Student: What is the starting design, and how does it sit on its target?

The target, an Arthrobacter HTH marR-type domain-containing protein: MTSATGNHLSDPEDLPMVDLLRRCSIYLAGVEKDLAEKAGLNTTDARALALIVEADAGVEAFSPRVLADVLDVSTASMTAVTDRLEKAGLVERRPNIADRRKICLHPTSHGSAVHVHIQSGLRETITESLAPLSAQDSDAFHRGLRALAQL

The 63-residue minibinder: MVRTFLFELNGGIMEVLAVMGKIYFFYVDDNGRSFEAKIKYPNADELTEEEAKELAEEVLAAQ

The predicted pose of the binder on its target:
Amino acid sequence: MTSATGNHLSDPEDLPMVDLLRRCSIYLAGVEKDLAEKAGLNTTDARALALIVEADAGVEAFSPRVLADVLDVSTASMTAVTDRLEKAGLVERRPNIADRRKICLHPTSHGSAVHVHIQSGLRETITESLAPLSAQDSDAFHRGLRALAQL
Amino acid sequence: MVRTFLFELNGGIMEVLAVMGKIYFFYVDDNGRSFEAKIKYPNADELTEEEAKELAEEVLAAQ
């Protein structure tokens, strides 16, 4: 009972890949939201913090304007985000080294720690979910994810 | 998730920021010439330094 059923999307027990990916996306977004809220952040705050922390310290390209473009939010929304992050002691504003008229955002040590905590929680959740897989299946899944991410 | 690069090109500084399927370029030189550019690049978070420099040189030449 493997050839026709296993090779055909009509099998009702095999959810389409797109539906599985949508379910995973909703689940992971919820986990991220919960972790961010425990740190006193909404999801946009956490994502902005992540970008600021992950930037190389030697490059000062992240201004509020660039962050707004990357996260696809209004400049007014990003101003509110950066104000909240600064008030919480997670980021600070500094003049850009190459053009001191521009403002760039840098993480504080506390901001970096908050980001690492959120990322660790997300990583642990994923690890626990995938723990039942054999090494072979885990490797195949990883290769599939890289293909979907166009890596 | 975020790749950043810094290059000294044609008497100026090129900052390159690769994030979420895009690459941003910020250039300023000793004469006050500056520009910004942005391109779509699906594998931006895997951009190598060599690739970043080639793109930076191409972008600068196109200005």

Tutor: The structures are models, and every effect comes from comparing computed interfaces, not from measurement. Among the residues we discuss, those numbered below 50 are the binder's and the rest are the target's.

The binder lays a sheet against target helices and loops. Val2 rests on Leu51, Glu54, Ala55 and Phe62, while Leu17, Val19, Tyr24 and Phe26 cover a greasy patch of Ala61, Phe62, Val66 and Val70. Glu36 forms salt bridges with Arg65 and Lys102, and Lys38 with Asp69.

Student: What does histidine in place of Phe26 do?

Tutor: Predicted binding is stronger, so this mutant becomes the baseline. On the third strand, phenylalanine lay against the target's Val66. Histidine instead hydrogen-bonds to Asp99 and touches Lys102, suggesting that a polar ring suits that charged loop.

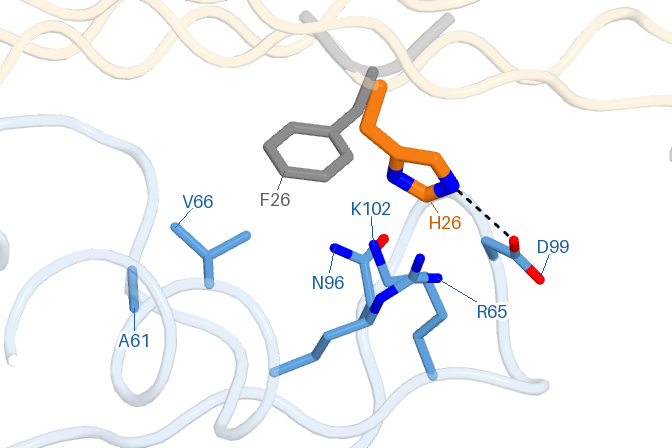
Histidine (orange) in place of Phe26 (gray), with target residues (blue) including Val66, Asp99 and Lys102. The close-ups each come from a single predicted structure, whose polar contacts are dashed; only those that persist from model to model count as bonds in the text.

Student: And isoleucine in place of His26?

Tutor: Computed binding goes down. Isoleucine cannot hydrogen-bond to Asp99 and only grazes Ala61, Val66 and Lys102, apparently gaining little in return. His26 stays.

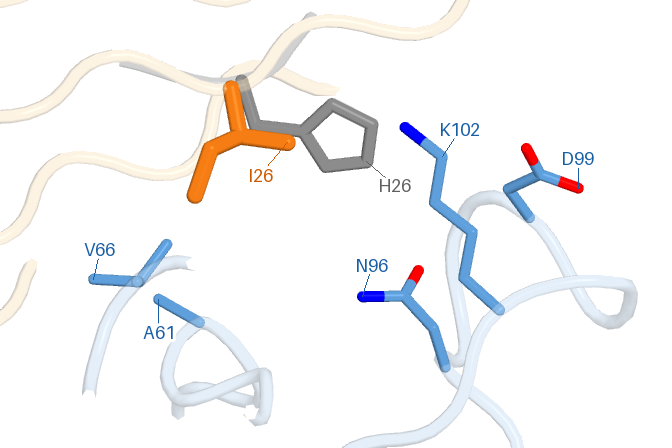
Isoleucine in place of His26, near the target's Val66, Asp99 and Lys102.

Student: What about histidine in place of Tyr24?

Tutor: It underperforms badly in silico. This third-strand tyrosine covers Val66, Asp69 and Val70 and hydrogen-bonds to Asp69. Histidine loses that bond and the Val70 contact, probably because it is shorter.

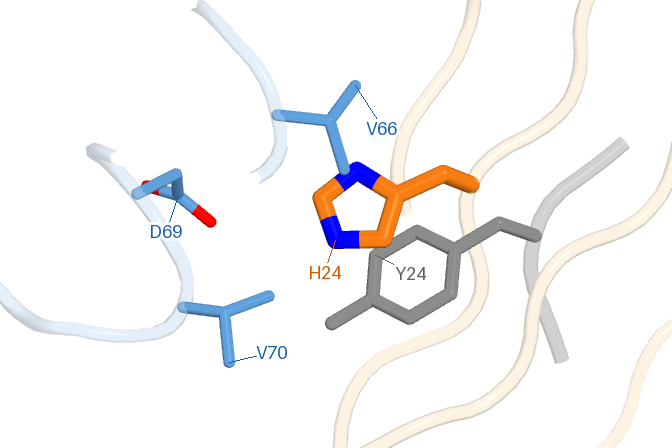
Histidine in place of Tyr24, beside the target's Val66, Asp69 and Val70.

Student: Suppose we combine lysine in place of Glu15, isoleucine in place of Tyr24, aspartate in place of Glu36 and histidine in place of Asn43?

Tutor: Predicted binding is far weaker, with no reliable placement of the binder. Losing Tyr24's ring and hydroxyl is a plausible cause, but the swaps cannot be separated.

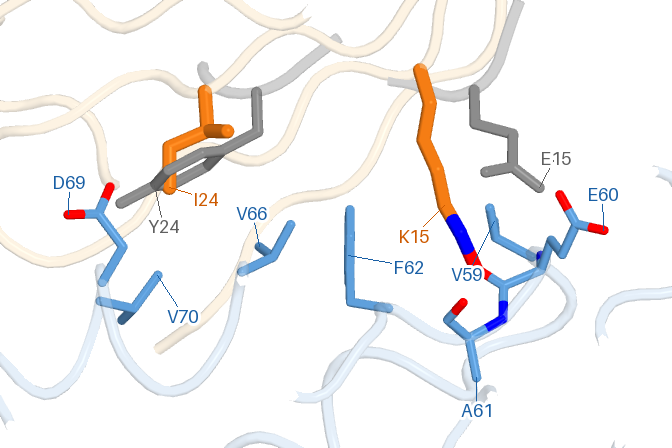
Lysine in place of Glu15 and isoleucine in place of Tyr24, with the target's Glu60, Val66, Asp69 and Val70.

Student: How does glutamate in place of His26 fare?

Tutor: Computed binding is about level. A salt bridge to Lys102 replaces the hydrogen bond to Asp99, so either polar partner seems to serve. The baseline keeps histidine.

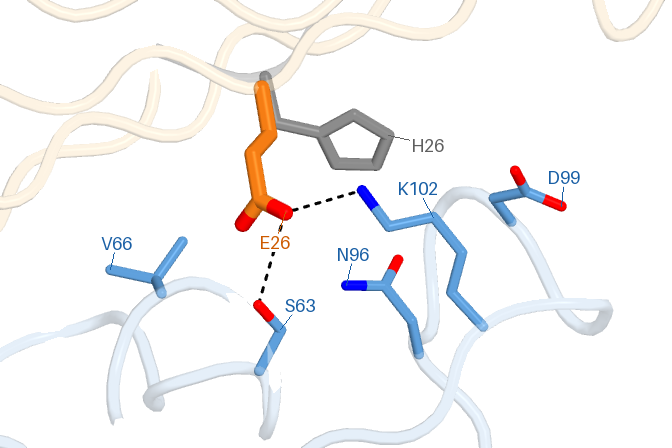
Glutamate in place of His26, near the target's Asp99 and Lys102.

Student: What about arginine in place of Gly21 with glutamine in place of Glu46?

Tutor: The predicted effect is positive, and both swaps carry forward. Both lie in loops. Gly21 had no lasting contact, whereas arginine reaches the target's last residue, Leu151, and hydrogen-bonds to its backbone. Position 46 only brushes the target either way. Arginine's reach is the likelier explanation, though it is not tested alone.

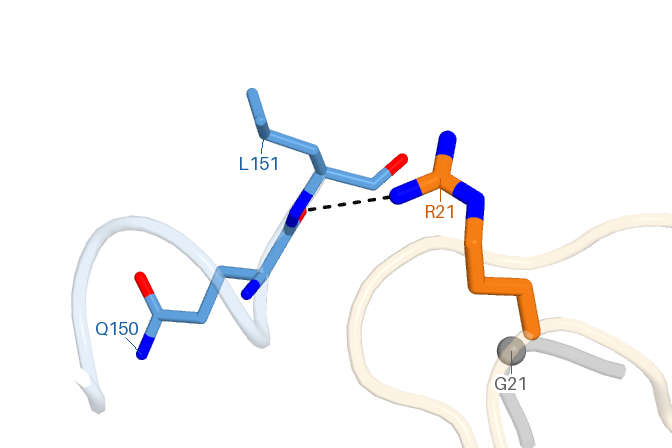
Arginine in place of Gly21, with the target's Gln150 and Leu151.

Student: And glutamine in place of Glu15 with tyrosine in place of Met20?

Tutor: This mutant outperforms the baseline in silico and replaces it. On the second strand, Glu15 paired with Lys102 but sat close to the like-charged Glu60. Neutral glutamine gives up the salt bridge, hydrogen-bonds to Glu60 and keeps the bond to Asn96. In the loop, Tyr20 settles on Leu51 and Val70, where methionine had no steady contact in the baseline. Less repulsion and more nonpolar packing could both contribute.

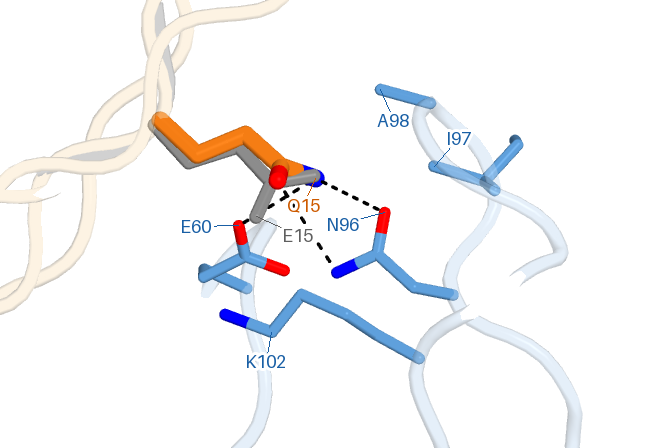
Glutamine in place of Glu15, near the target's Glu60, Asn96, Ala98 and Lys102.

Student: What follows from threonine in place of Val16 and aspartate in place of Leu17?

Tutor: Computed binding drops sharply. Position 16 loses only a faint touch on Glu60. Asp17 still meets Phe62, but putting a charge against an aromatic ring near acidic Glu60 is probably costly. Threonine may share the blame.

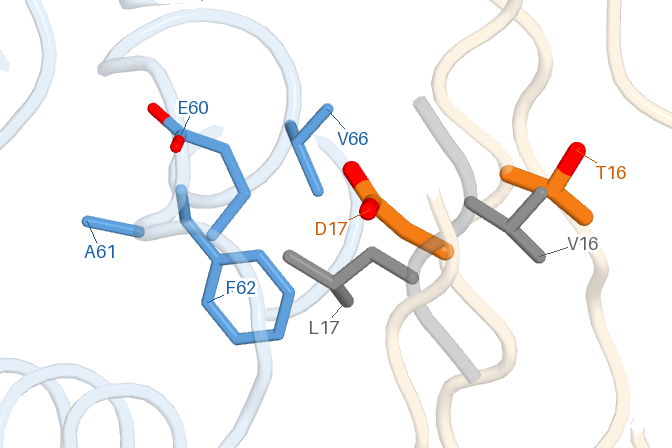
Threonine in place of Val16 and aspartate in place of Leu17, near the target's Glu60 and Phe62.

Student: Consider isoleucine in place of Val19 and glutamate in place of Gly32.

Tutor: Predicted binding is weaker. Ile19 keeps Val70 but loses Phe62, and neighboring Tyr20 leaves Leu51. On the fourth strand, Glu32 retains glycine's backbone hydrogen bond to Arg101 and adds a salt bridge with Arg100. Disturbed packing may outweigh that gain.

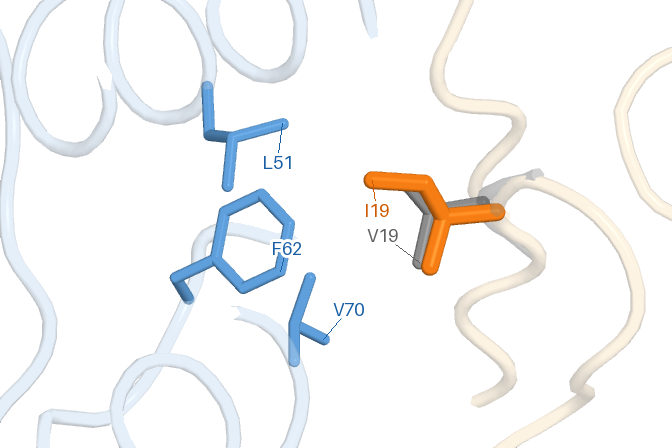
Isoleucine in place of Val19, with the target's Leu51, Phe62 and Val70.

Student: What about asparagine in place of Phe5, lysine in place of Val16, methionine in place of Val28 and alanine in place of Gly32?

Tutor: The predicted effect is strongly negative, and the binding arrangement becomes uncertain. Previously, Phe5 and Val16 hardly reached the target, Val28 rested on Asp99, and Gly32 bonded to Arg101. No contacts are available to single out a cause.

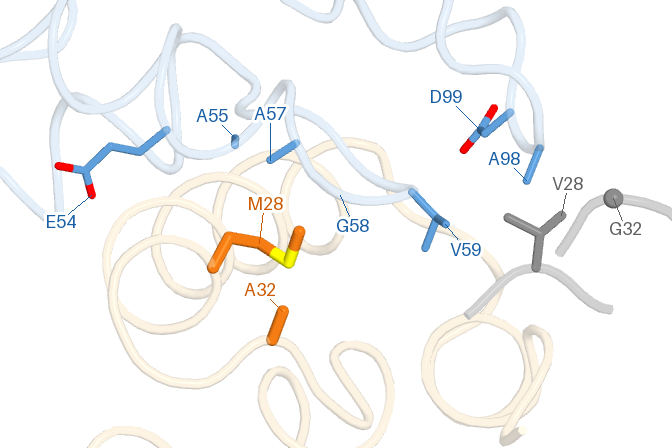
Methionine in place of Val28 and alanine in place of Gly32, overlaid on the earlier design's pose, with target residues including Ala98 and Asp99.

Student: And glutamine in place of Leu6, valine in place of Leu17, aspartate in place of Glu36 and glutamate in place of Gln46?

Tutor: Predicted binding is essentially unchanged, so the baseline stands. Position 6 still skims Val59. Val17 keeps Phe62 and adds Ala61, Asp36 keeps Lys102 but loses Arg65, and Glu46 pairs with Arg146. Gains and losses may cancel.

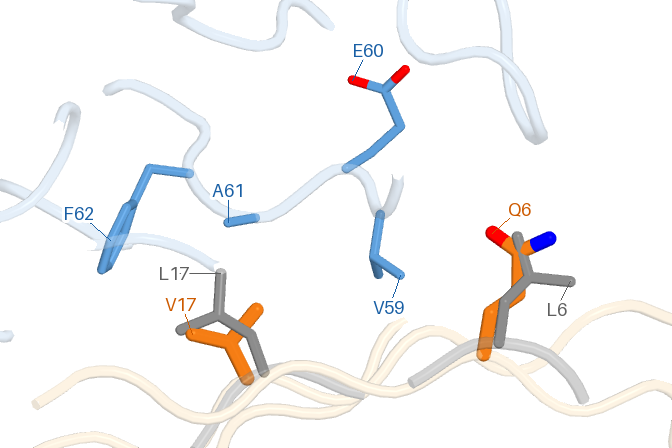
Glutamine in place of Leu6 and valine in place of Leu17, near the target's Val59, Ala61 and Phe62.

Student: What does isoleucine in place of Leu17 do alone?

Tutor: The predicted effect is neutral, and leucine stays. Isoleucine keeps Phe62 and also touches Glu60, so a similarly sized nonpolar side chain seems to do the same job.

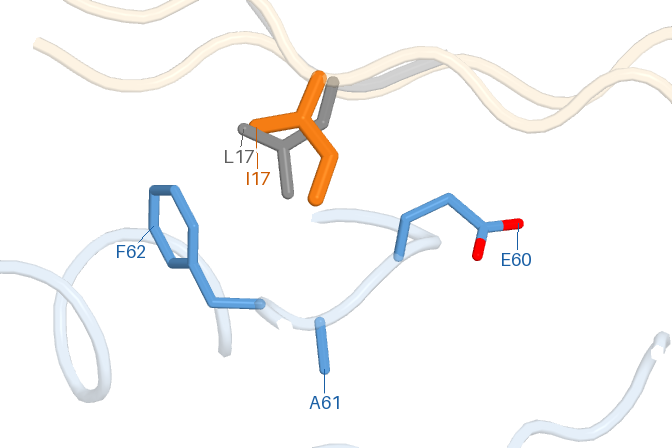
Isoleucine in place of Leu17, beside the target's Glu60, Ala61 and Phe62.

Student: How about phenylalanine in place of Leu17 with alanine in place of Gly32?

Tutor: The mutant underperforms by a wide margin in silico. Phe17 spreads over Glu60, Ala61 and Phe62, but Ala32 loses the backbone bond to Arg101, and His26 lets go of Asp99. The larger ring might shift the sheet, or alanine might disfavor a backbone shape that glycine allows.

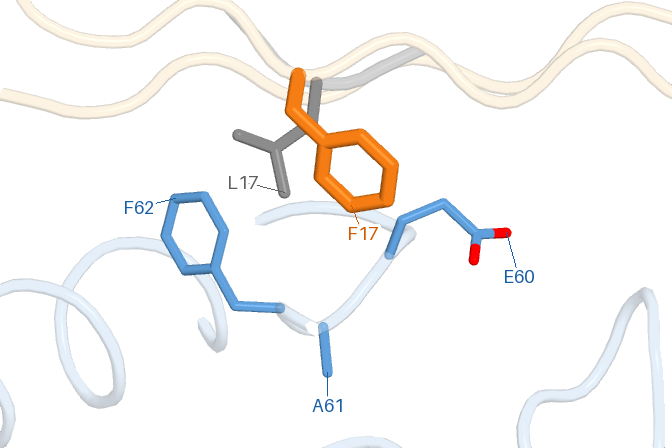
Phenylalanine in place of Leu17, with the target's Glu60, Ala61 and Phe62.

Student: Take valine in place of Leu17, lysine in place of Asp30, aspartate in place of Arg33 and aspartate in place of Glu36.

Tutor: Computed binding goes down. Val17 still meets Phe62, and Asp36 holds Arg65 but loses Lys102. Positions 30 and 33 have no persistent target contact before or after. Reversing their charges could matter indirectly, but the contacts leave the result largely unexplained.

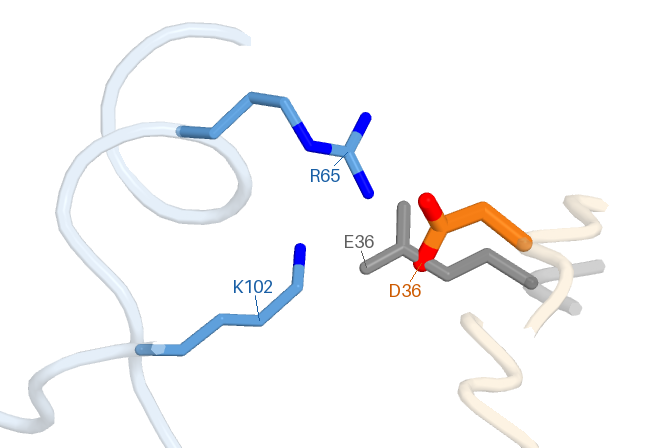
Aspartate in place of Glu36, near the target's Arg65 and Lys102.

Student: What about phenylalanine in place of Leu17, histidine in place of Tyr20, phenylalanine in place of Tyr24 and tyrosine in place of Val28?

Tutor: Predicted binding is much weaker. His20 abandons Leu51 and Val70, while Phe24 loses Val66 and the hydrogen bond to Asp69. Phe17 touches more of the target and Tyr28 bonds to Arg101, but these additions apparently cannot compensate.

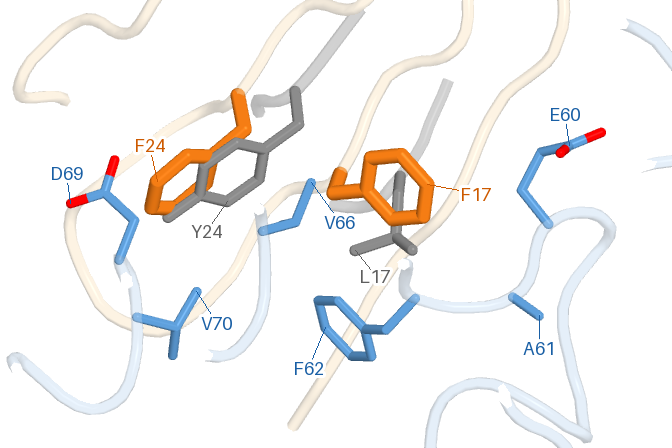
Phenylalanine in place of both Leu17 and Tyr24, near the target's Phe62, Val66, Asp69 and Val70.

Student: And aspartate in place of Glu36 by itself?

Tutor: Computed binding hardly moves, and glutamate stays. The shorter fourth-strand acid loses the salt bridges to Arg65 and Lys102, only grazing the latter. Those pairings may contribute little, as is common for exposed charges.

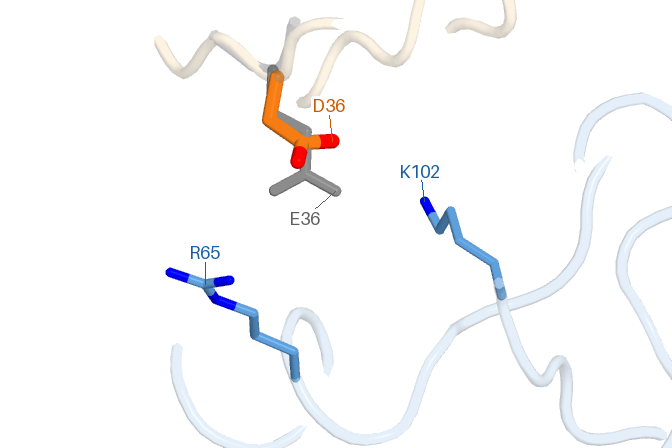
Aspartate in place of Glu36, with the target's Arg65 and Lys102.

Student: Suppose we combine proline in place of Met1, glutamine in place of Leu6, isoleucine in place of Leu17 and aspartate in place of Glu36?

Tutor: Computed binding goes up, making this the baseline. Pro1 leans on Glu54, where methionine made a backbone hydrogen bond. Gln6 remains peripheral, Ile17 adds Glu60 and Ala61 to its Phe62 contact, and Asp36 here reaches Arg65 and Lys102. The swaps at 17 and 36 were each neutral alone, so the gain could come from the others or from the combination.

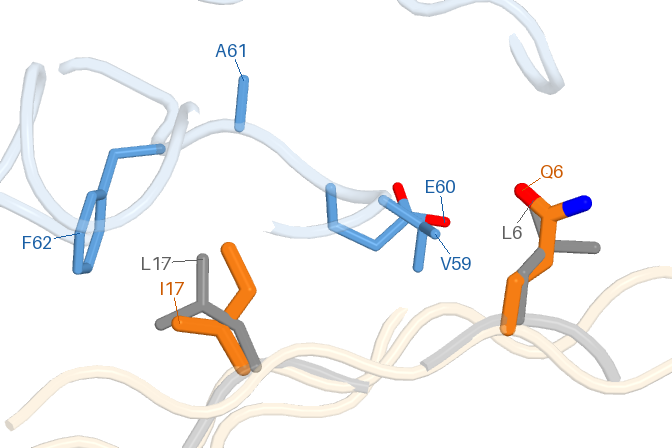
Glutamine in place of Leu6 and isoleucine in place of Leu17, near the target's Val59, Glu60, Ala61 and Phe62.

Student: What happens with phenylalanine in place of both Lys22 and Tyr24?

Tutor: The predicted effect is negative and large. Phe22 gives up lysine's salt bridge to Asp69. Phe24 keeps tyrosine's packing but has no hydroxyl to bond with that same aspartate. This points to Asp69 needing polar partners, without showing which loss matters more.

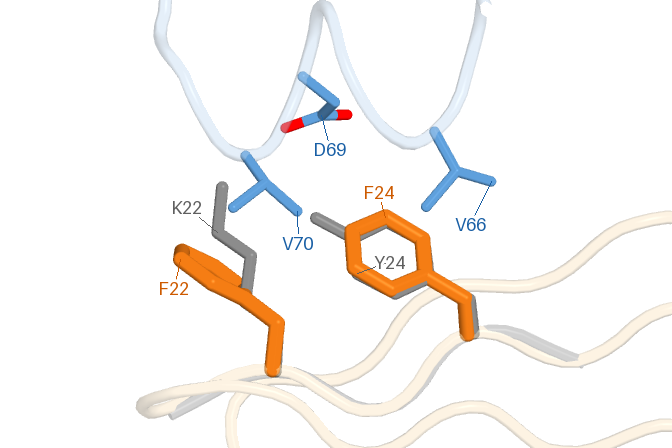
Phenylalanine in place of both Lys22 and Tyr24, beside the target's Val66, Asp69 and Val70.

Student: And leucine in place of Tyr24?

Tutor: Predicted binding is far weaker, and the model finds no dependable fit. Leucine offers neither the broad ring over Val66 and Val70 nor the hydroxyl for Asp69, so being nonpolar seems insufficient here.

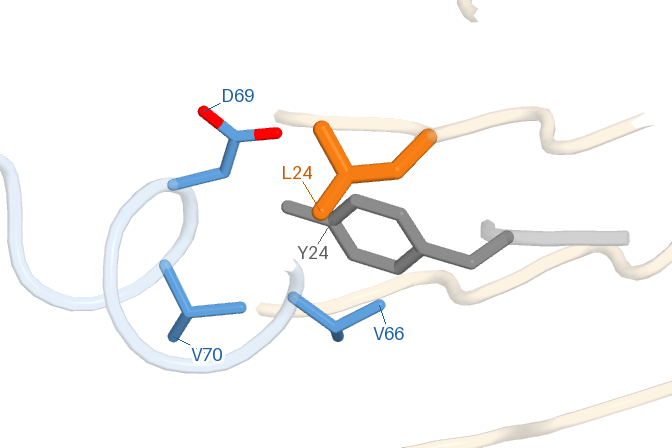
Leucine in place of Tyr24, with the target's Val66, Asp69 and Val70.

Student: Which design is best overall?

Tutor: The baseline carrying Pro1, Gln6, Gln15, Ile17, Tyr20, Arg21, His26, Asp36 and Gln46. Its predicted binding is far stronger than the starting design's, and its interface is modelled with confidence.

Its sequence: PVRTFQFELNGGIMQVIAVYRKIYFHYVDDNGRSFDAKIKYPNADQLTEEEAKELAEEVLAAQ

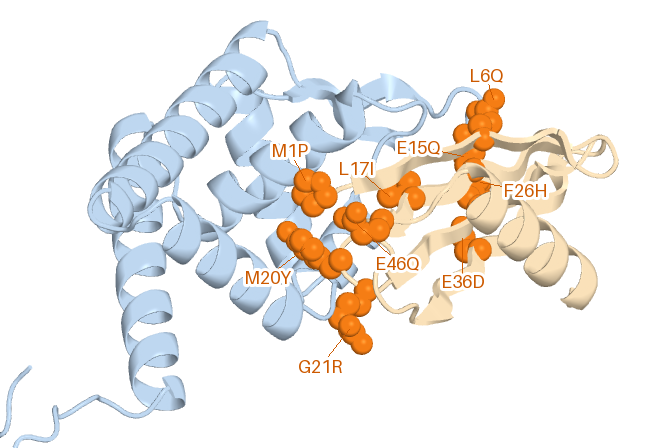
The final complex, with the target pale blue, the binder pale orange and side chains that differ from the start as orange spheres.

Student: So what does this target want from a binder?

Tutor: The predictions favor nonpolar cover for its Phe62, Val66 and Val70, with polar partners for the charges around them. The clearest preference is tyrosine at binder position 24, covering the valines and bonding to Asp69, which Lys22 and Lys38 also engage. Position 26 prefers histidine or glutamate facing Asp99 and Lys102. Leucine or isoleucine suits 17, alongside Val2 and Val19 on Phe62, and either acid serves at 36.

With evidence only from combined swaps, the predictions also favor neutral Gln15 by Glu60, Tyr20 over Leu51 and Val70, and Arg21 reaching the target's tail. They argue against replacing Tyr24 or putting a nonpolar side chain at 26 and, less firmly, against charge or a large ring at 17 and against replacing Gly32.